The binder covered a mostly helical surface on a carrier domain-containing protein from Actinomycetes, where leucines and aromatic rings lay among serines, histidines and charged side chains. It was a minibinder of 78 residues, with three helices contributing to the interface.

Target sequence: MTELETELCELFGEVLGVPGIEPEDHFFDLGGHSLLASKLVKQVHERYGVRVTLRSFYEDPTARAVAQHLDQAA

Starting binder sequence: MTRDERLLAFMKENGITKEDIEAWYKDFKEVRPFLRRLYLEAKGAGADGDDYKMLRRRFFSAKANHELNGHILKLLAQ

A model of the two together, with the target as the first chain:
């Protein structure tokens, strides 16, 4: 698990109110919904400067996939 | 507070705008039929493994979220 994945797991946990998020955990399986996803995506943009669309997030709504998006934008 | 009041308060607290909801609504509107087709094709083929359960979850999640976003847009139009 990368440092970036660790940071994003912590962010997922903060948004969802759930401890112990793993990089492969599915956001919508853990109680996620559109408003929480909106909050998450806005916080990702605020912290990392990268815009993740709902479509791309929904295709793989995991901390690992968001980390990959961030790596590709770097 | 009512559910609707909590939804609108959450949007205000987190800087979520009507335009954000419209964008998500459009994206879910496009994705939902695709996921429905995948889910129903797997179901009709008798699939019952972890991949099928994932498709089922993804479809019903997309459906619920599309309904949520539509509901919020109605609230904002009042």
């Amino acid at each position: 698990m990368t440092e970036l994945e660790t940071e994003l797991c912590e962010l997922f946990g903060e948004v969802l109110g759930v401890p112990g998020i793993e990089p492969e955990d599915h956001f919508f399986d853990l109680g996620g919904h559109s408003l929480l996803a909106s909050k998450l995506v806005k916080q990702v943009h605020e912290r990392y400067g990268v815009r993740v669309t709902l479509r791309s997030f929904y295709e793989d709504p995991t901390a690992r996939a968001v980390a990959q998006h961030l790596d590709q934008a770097a | 507070m009512t559910r609707d009041e909590r939804l609108l308060a959450f949007m205000k607290e987190n800087g979520i705008t009507k335009e954000d909801i419209e964008a998500w609504y459009k994206d879910f509107k496009e994705v939902r039929p695709f996921l429905r087709r995948l889910y129903l094709e797997a179901k009709g083929a008798g699939a019952d493994g972890d991949d099928y359960k994932m498709l089922r979850r993804r479809f019903f999640s997309a459906k619920a979220n599309h309904e949520l976003n539509g509901h919020i847009l109605k609230l904002l139009a009042q």

At the outset, the binder's first helix lay against target L35, L36 and K39. Its second helix ran from target S38 and K42 across to L54, R55 and Y58, and its third met target D29, H33, S34 and L35. All structures and changes in binding described here were computed, not measured. Each mutant was built on and compared with the reference, meaning the best design up to that point.

With W24->L, in the binder's second helix, computed binding went down. The tryptophan had hydrogen-bonded to target S38 and rested against S38, V41, T53 and L54, whereas leucine touched target S34 and L54 and could offer no side-chain hydrogen bond. A new salt bridge between binder D27 and target R55 apparently did not make up for the missing ring.

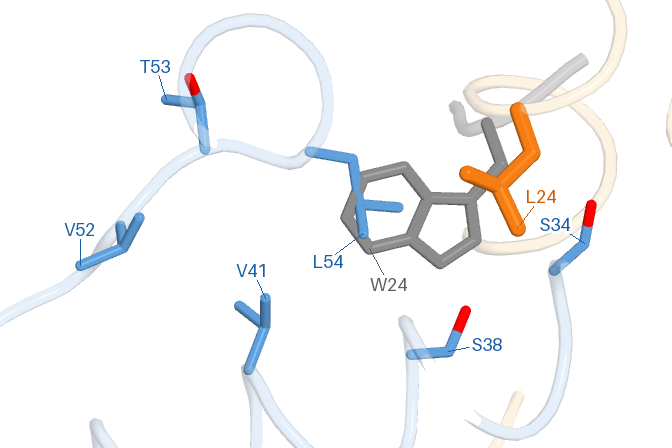
The W24->L swap, with the old side chain in gray, the new one in orange, and target S34, S38, V41, V52, T53 and L54 in blue. Dashes in these pictures mark polar contacts in a single prediction; the discussion ignores those that don't recur across predictions.

V31->A, further along the same helix, was expected to enhance affinity. Alanine kept the contact that valine had made with target Y58, and binder D27 again paired with target R55. A smaller side chain may have let the helix settle more comfortably against the tyrosine, although the contacts alone did not establish this. The mutant became the reference.

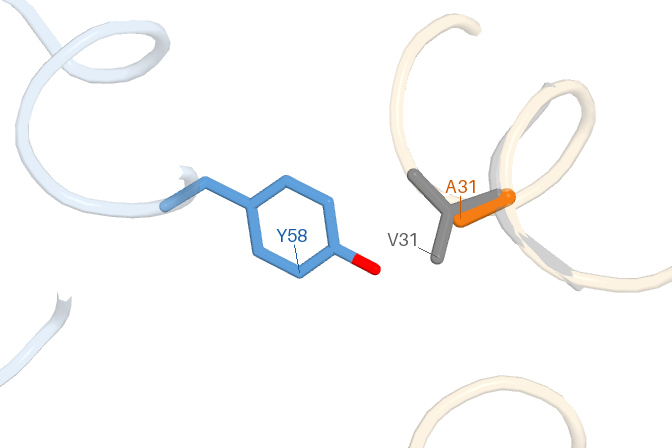
V31->A beside target Y58, with the old binder superimposed on the new pose.

For G15->Q, in the loop after the binder's first helix, computed binding fell sharply. The backbone hydrogen bond to target K42 survived, while the distant binder L68 lost touch with target H33. These changes hardly explained so large an effect. Glycine permits backbone angles that other residues resist, and the loop may have relied on that freedom.

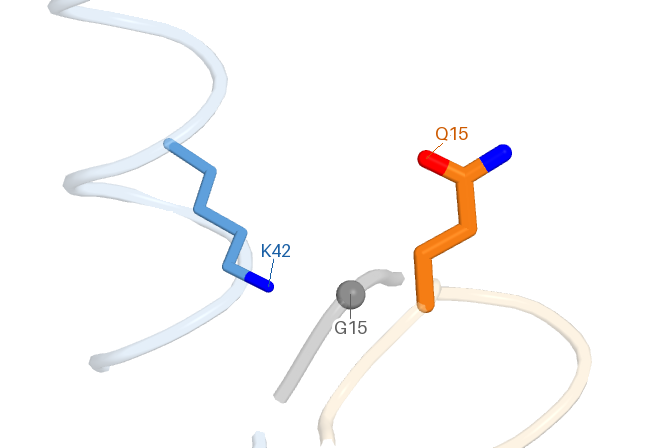
The G15->Q site and target K42.

The third-helix swap R58->K was expected to reduce affinity greatly. Arginine had lain against target H26 and formed a salt bridge with target D29, but with lysine the binder could not be placed reliably on the target. Since the positive charge was conserved, the reach and flat, multiply hydrogen-bonding tip of arginine probably mattered as well.

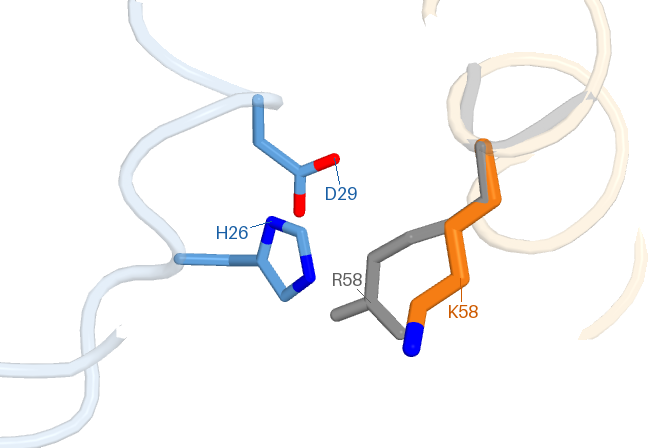
R58->K near target H26 and D29, with the mutant overlaid on the reference pose.

N69->G, also in the third helix, sent computed binding far down. The asparagine had hydrogen-bonded to target S34, and no dependable arrangement of the complex emerged with glycine. Removing the side chain removed the means of making that bond, and glycine may also have loosened the helix.

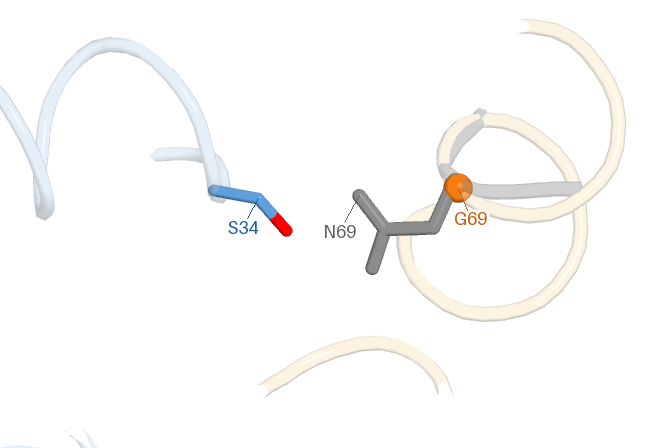
N69->G and target S34, with the mutant placed in the reference pose.

W24->M brought a large drop in predicted affinity. In the current reference, the binder's tryptophan nestled among target F28, S34, A37, L54 and Y58, with hydrogen bonds to S38 and the backbone of S34. Methionine still reached target S34, L54 and Y58 but gave up the rest. Like leucine, it was hydrophobic without the breadth or the ring NH of tryptophan, suggesting that this site needed more than a greasy filler.

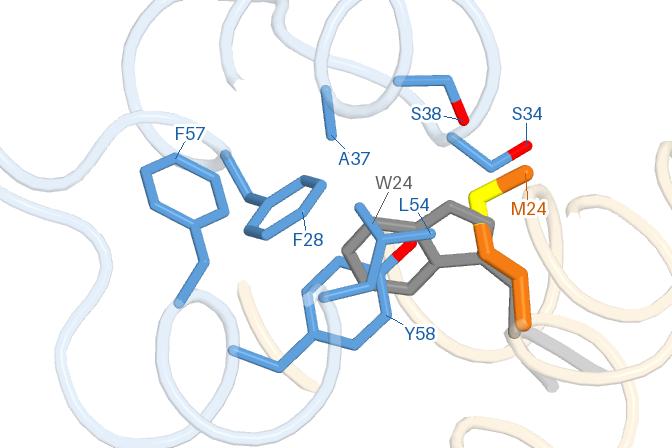
W24->M among target F28, S34, A37, S38, L54, F57 and Y58.

When N65->V was made in the binder's third helix, computed binding went down steeply. Asparagine had sat against target H33 and hydrogen-bonded to the backbone of target S34, whereas the mutant's position on the target was uncertain. Valine has no polar group for such a bond, and its branching close to the backbone suits helices poorly. Either property could have contributed.

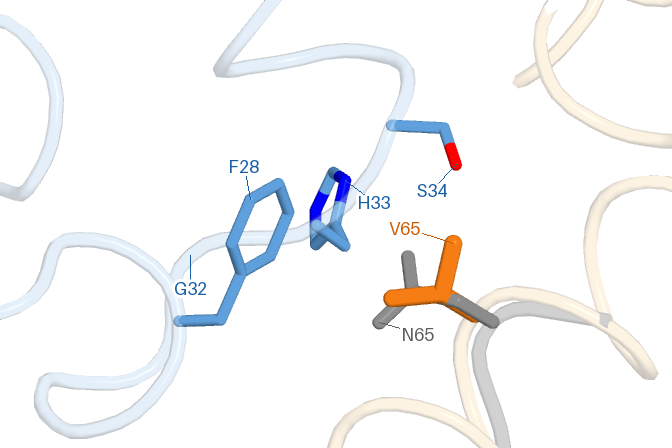
N65->V superimposed on the reference pose, near target F28, G32, H33 and S34.

N65->Y, at the same position, was expected to reduce affinity severely. It too yielded no trustworthy model of the complex, so its contacts could not be read. Tyrosine can form hydrogen bonds, but its hydroxyl sits at the end of a long, rigid ring, probably ill placed for the target S34 backbone that asparagine had reached.

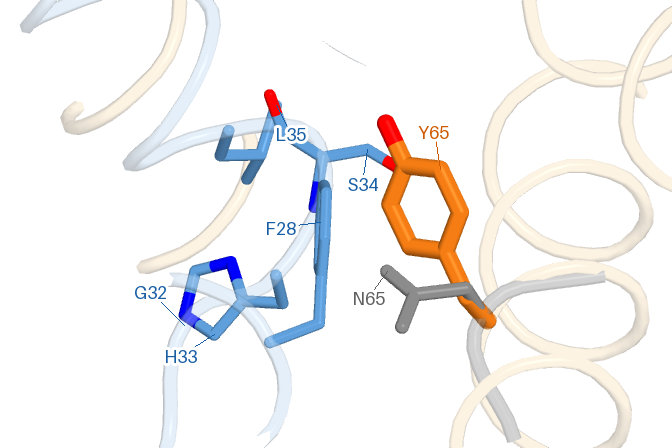
N65->Y set onto the reference pose, with target F28, G32, H33, S34 and L35.

With L35->W, in the binder's second helix, computed binding went up substantially. Both leucine and tryptophan only grazed target Y58. Elsewhere, binder F10 lost its contact with target L36, and binder E30 its salt bridge with target R55. The contacts therefore did not account for the gain, though the larger ring may have steadied the edge of the interface. This swap joined V31->A in the reference.

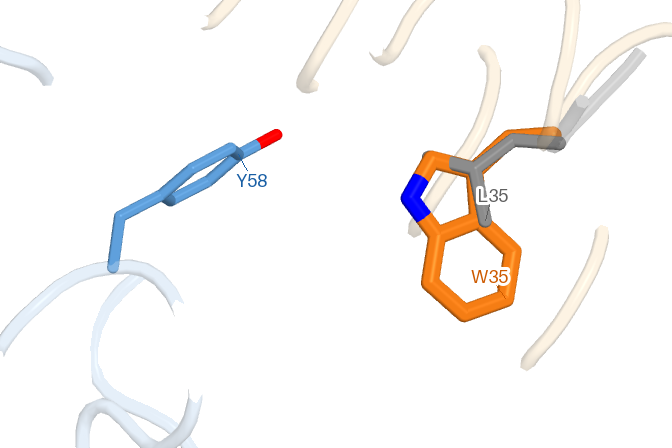
The binder's L35->W swap next to target Y58.

K26->T left predicted affinity essentially unchanged. Neither lysine nor threonine at this second-helix position made lasting contact with the target, which was consistent with its tolerance of a change in both size and charge. The reference kept K26.

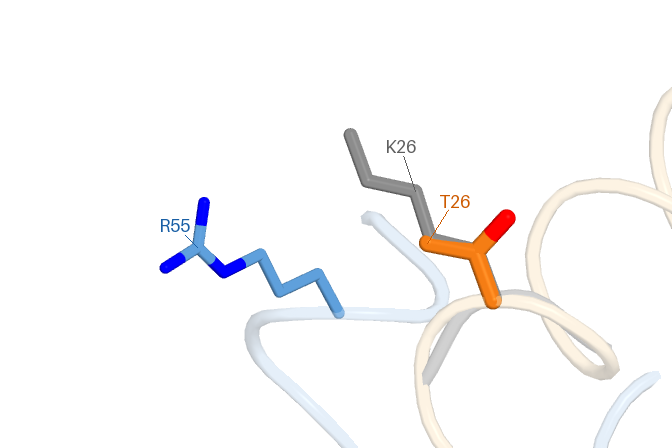
The K26->T site, shown with target R55.

The binder swap F28->W, in the second helix, lowered computed binding markedly. Tryptophan preserved the phenylalanine's contacts with target F28 and Y58 and added a hydrogen bond to target S34, as did binder N65. However, binder W24 shifted against target S38, losing target F28 and its bond to the S34 backbone, and binder D20 parted from target L54. The larger ring seemed to gain its new bond at the cost of unseating its neighbor W24.

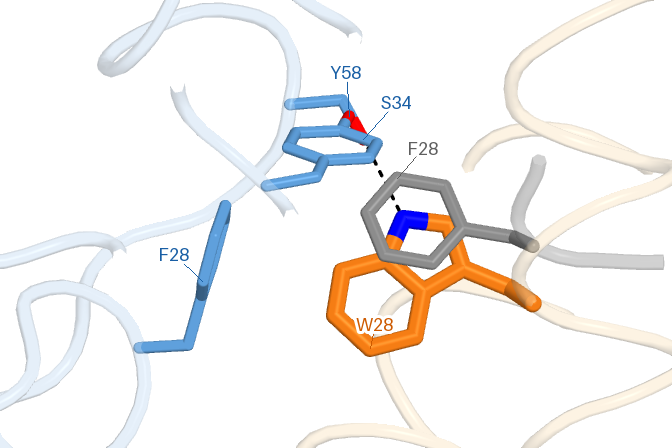
Binder F28->W with the target's F28, S34 and Y58.

R57->Y, in the third helix, was expected to reduce affinity by a wide margin. Tyrosine still lay against target D29 but, being neutral, could not reproduce the arginine's salt bridge to it. The bridge between binder D20 and target K42 also disappeared. Charge pairing thus appeared to matter more at target D29 than simple contact.

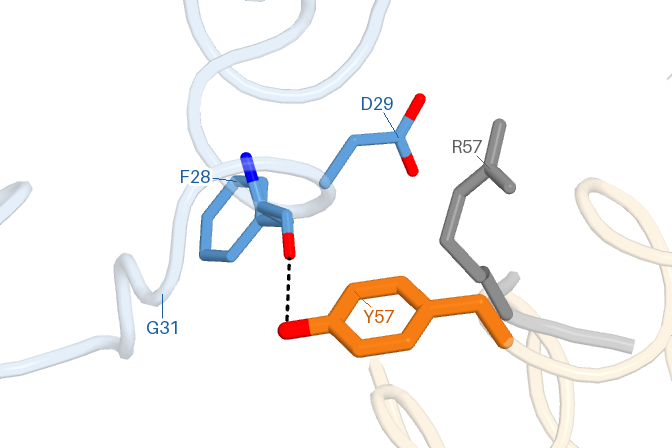
R57->Y alongside target F28, D29 and G31.

After N65->E, computed binding was much lower. Glutamate kept the contact with target H33 and the bond to the S34 backbone, and it added packing and hydrogen bonding with S34. Binder E30 regained target R55, but binder F10, D27 and L68 lost their contacts with target K39, Y58 and H33, respectively. A longer, charged side chain may have been accommodated only by shifting the wider interface. Together with valine and tyrosine, it pointed to a site suited to a compact, neutral, polar residue.

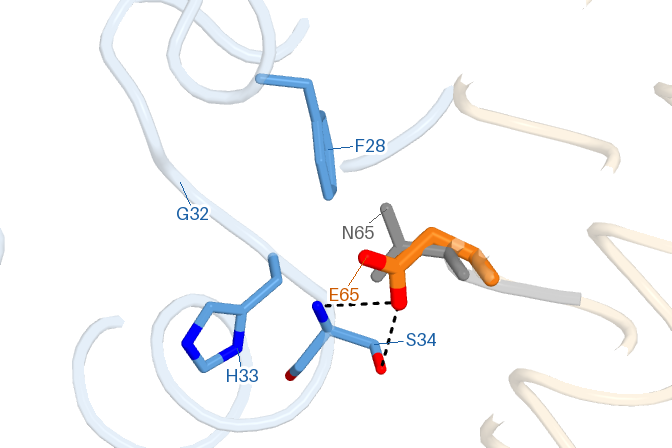
N65->E facing target F28, G32, H33 and S34.

N69->M caused a steep decline in expected affinity. The prediction did not settle on a credible placement for this mutant. Methionine favors helices, unlike the glycine tried earlier, so the simplest reading of both results was the loss of the asparagine's hydrogen bond to target S34.

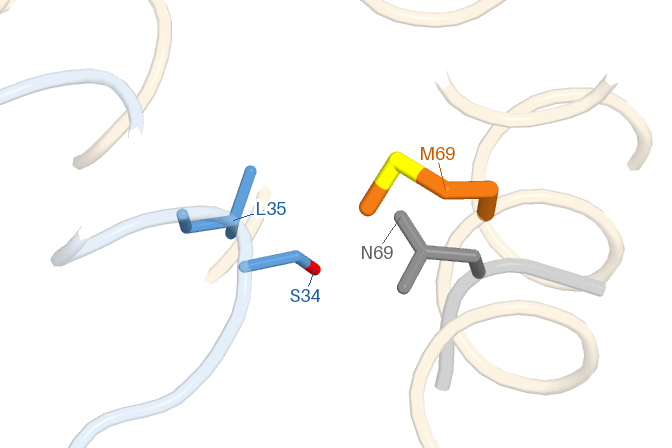
N69->M in the vicinity of target S34 and L35.

With R58->Q, computed binding went down heavily. Arginine had engaged target H26 by packing and hydrogen bonding, and target D29 by a salt bridge. Glutamine instead formed backbone-mediated hydrogen bonds with target Y58, and the interface rearranged. Binder R57 and F10 picked up target H26 and L36, respectively, binder D20 left target L54, and binder W24 traded target F28 and the S34 backbone for packing against S38. Neither lysine's charge nor glutamine's polarity seemed sufficient to stand in for arginine.

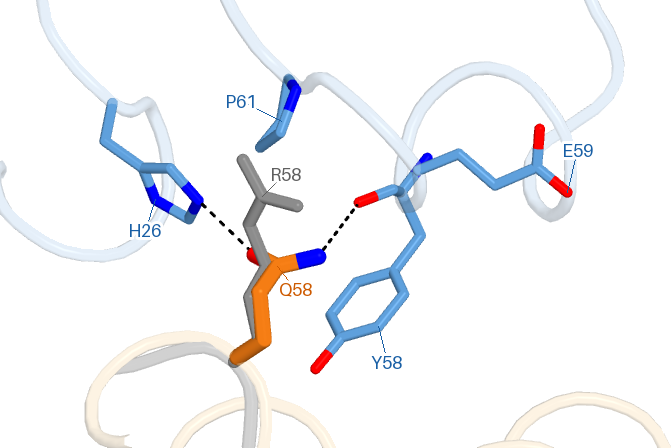
R58->Q with target H26, Y58, E59 and P61, the old binder being overlaid on the new pose.

I72->W, late in the third helix, was expected to reduce affinity strongly. Both side chains rested on target L35, so the contacts offered no clear explanation. The bulky ring may simply have fitted against that leucine less well than the smaller aliphatic side chain.

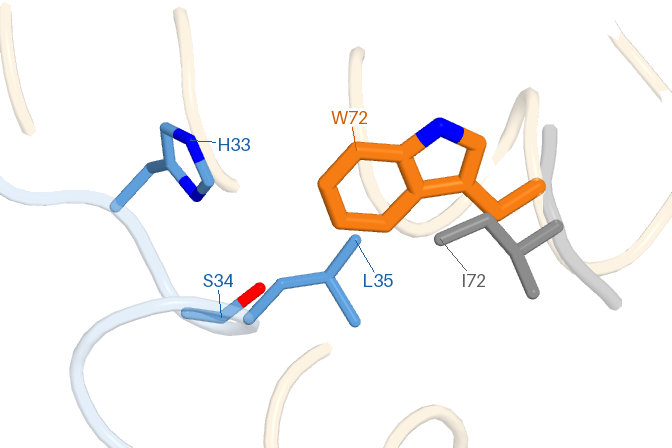
I72->W beside target H33, S34 and L35.

For D27->I, in the second helix, computed binding went up. In the reference, aspartate touched only target Y58, while isoleucine spread across target L54, R55 and Y58. Binder E30 recovered its salt bridge with target R55 and binder W35 gained a hydrogen bond to target Y58, although binder L68 lost target H33. A nonpolar side chain plausibly suited this patch of leucine, tyrosine ring and arginine stem better than a carboxylate did. The swap was retained.

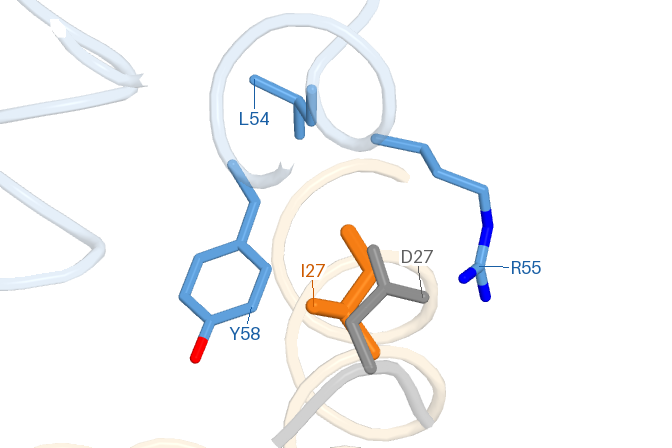
D27->I with target L54, R55 and Y58.

The best design of the series was V31->A + L35->W + D27->I. Its predicted binding was far better than that of the starting binder, and its interface was modelled with confidence.

Final binder sequence: MTRDERLLAFMKENGITKEDIEAWYKIFKEARPFWRRLYLEAKGAGADGDDYKMLRRRFFSAKANHELNGHILKLLAQ

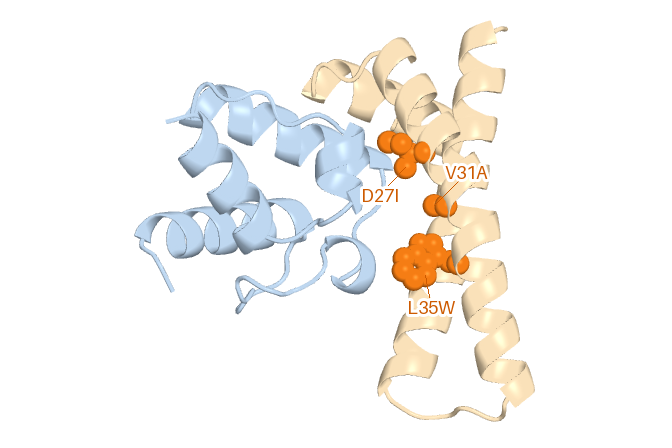
The whole final complex, with the target in pale blue, the binder in pale orange, and the side chains that differ from the start as orange spheres.

Overall, the predictions favored a binder whose second helix presented a closely fitted hydrophobic face to target F28, L54 and Y58. On the binder, this meant tryptophan at 24 for both packing and hydrogen bonding, isoleucine at 27, phenylalanine at 28, a small alanine at 31 and tryptophan at 35, with E30 pairing with target R55 alongside. Every retained swap lay next to target Y58. Binder F10, I16 and I72 covered target L35, although of these only I72 was varied.

On the binder's third helix, the predictions favored specific polar side chains: arginines at 57 and 58 facing target D29, and asparagines at 65 and 69 hydrogen-bonding to target S34. They disfavored every replacement tried at those positions, even lysine for arginine. Other changes to avoid, on the same computed evidence, were shrinking binder W24, enlarging binder F28 or I72 to tryptophan, and exchanging the loop glycine at 15 for glutamine. An extra local hydrogen bond was no assurance of better predicted binding when contacts elsewhere were disturbed.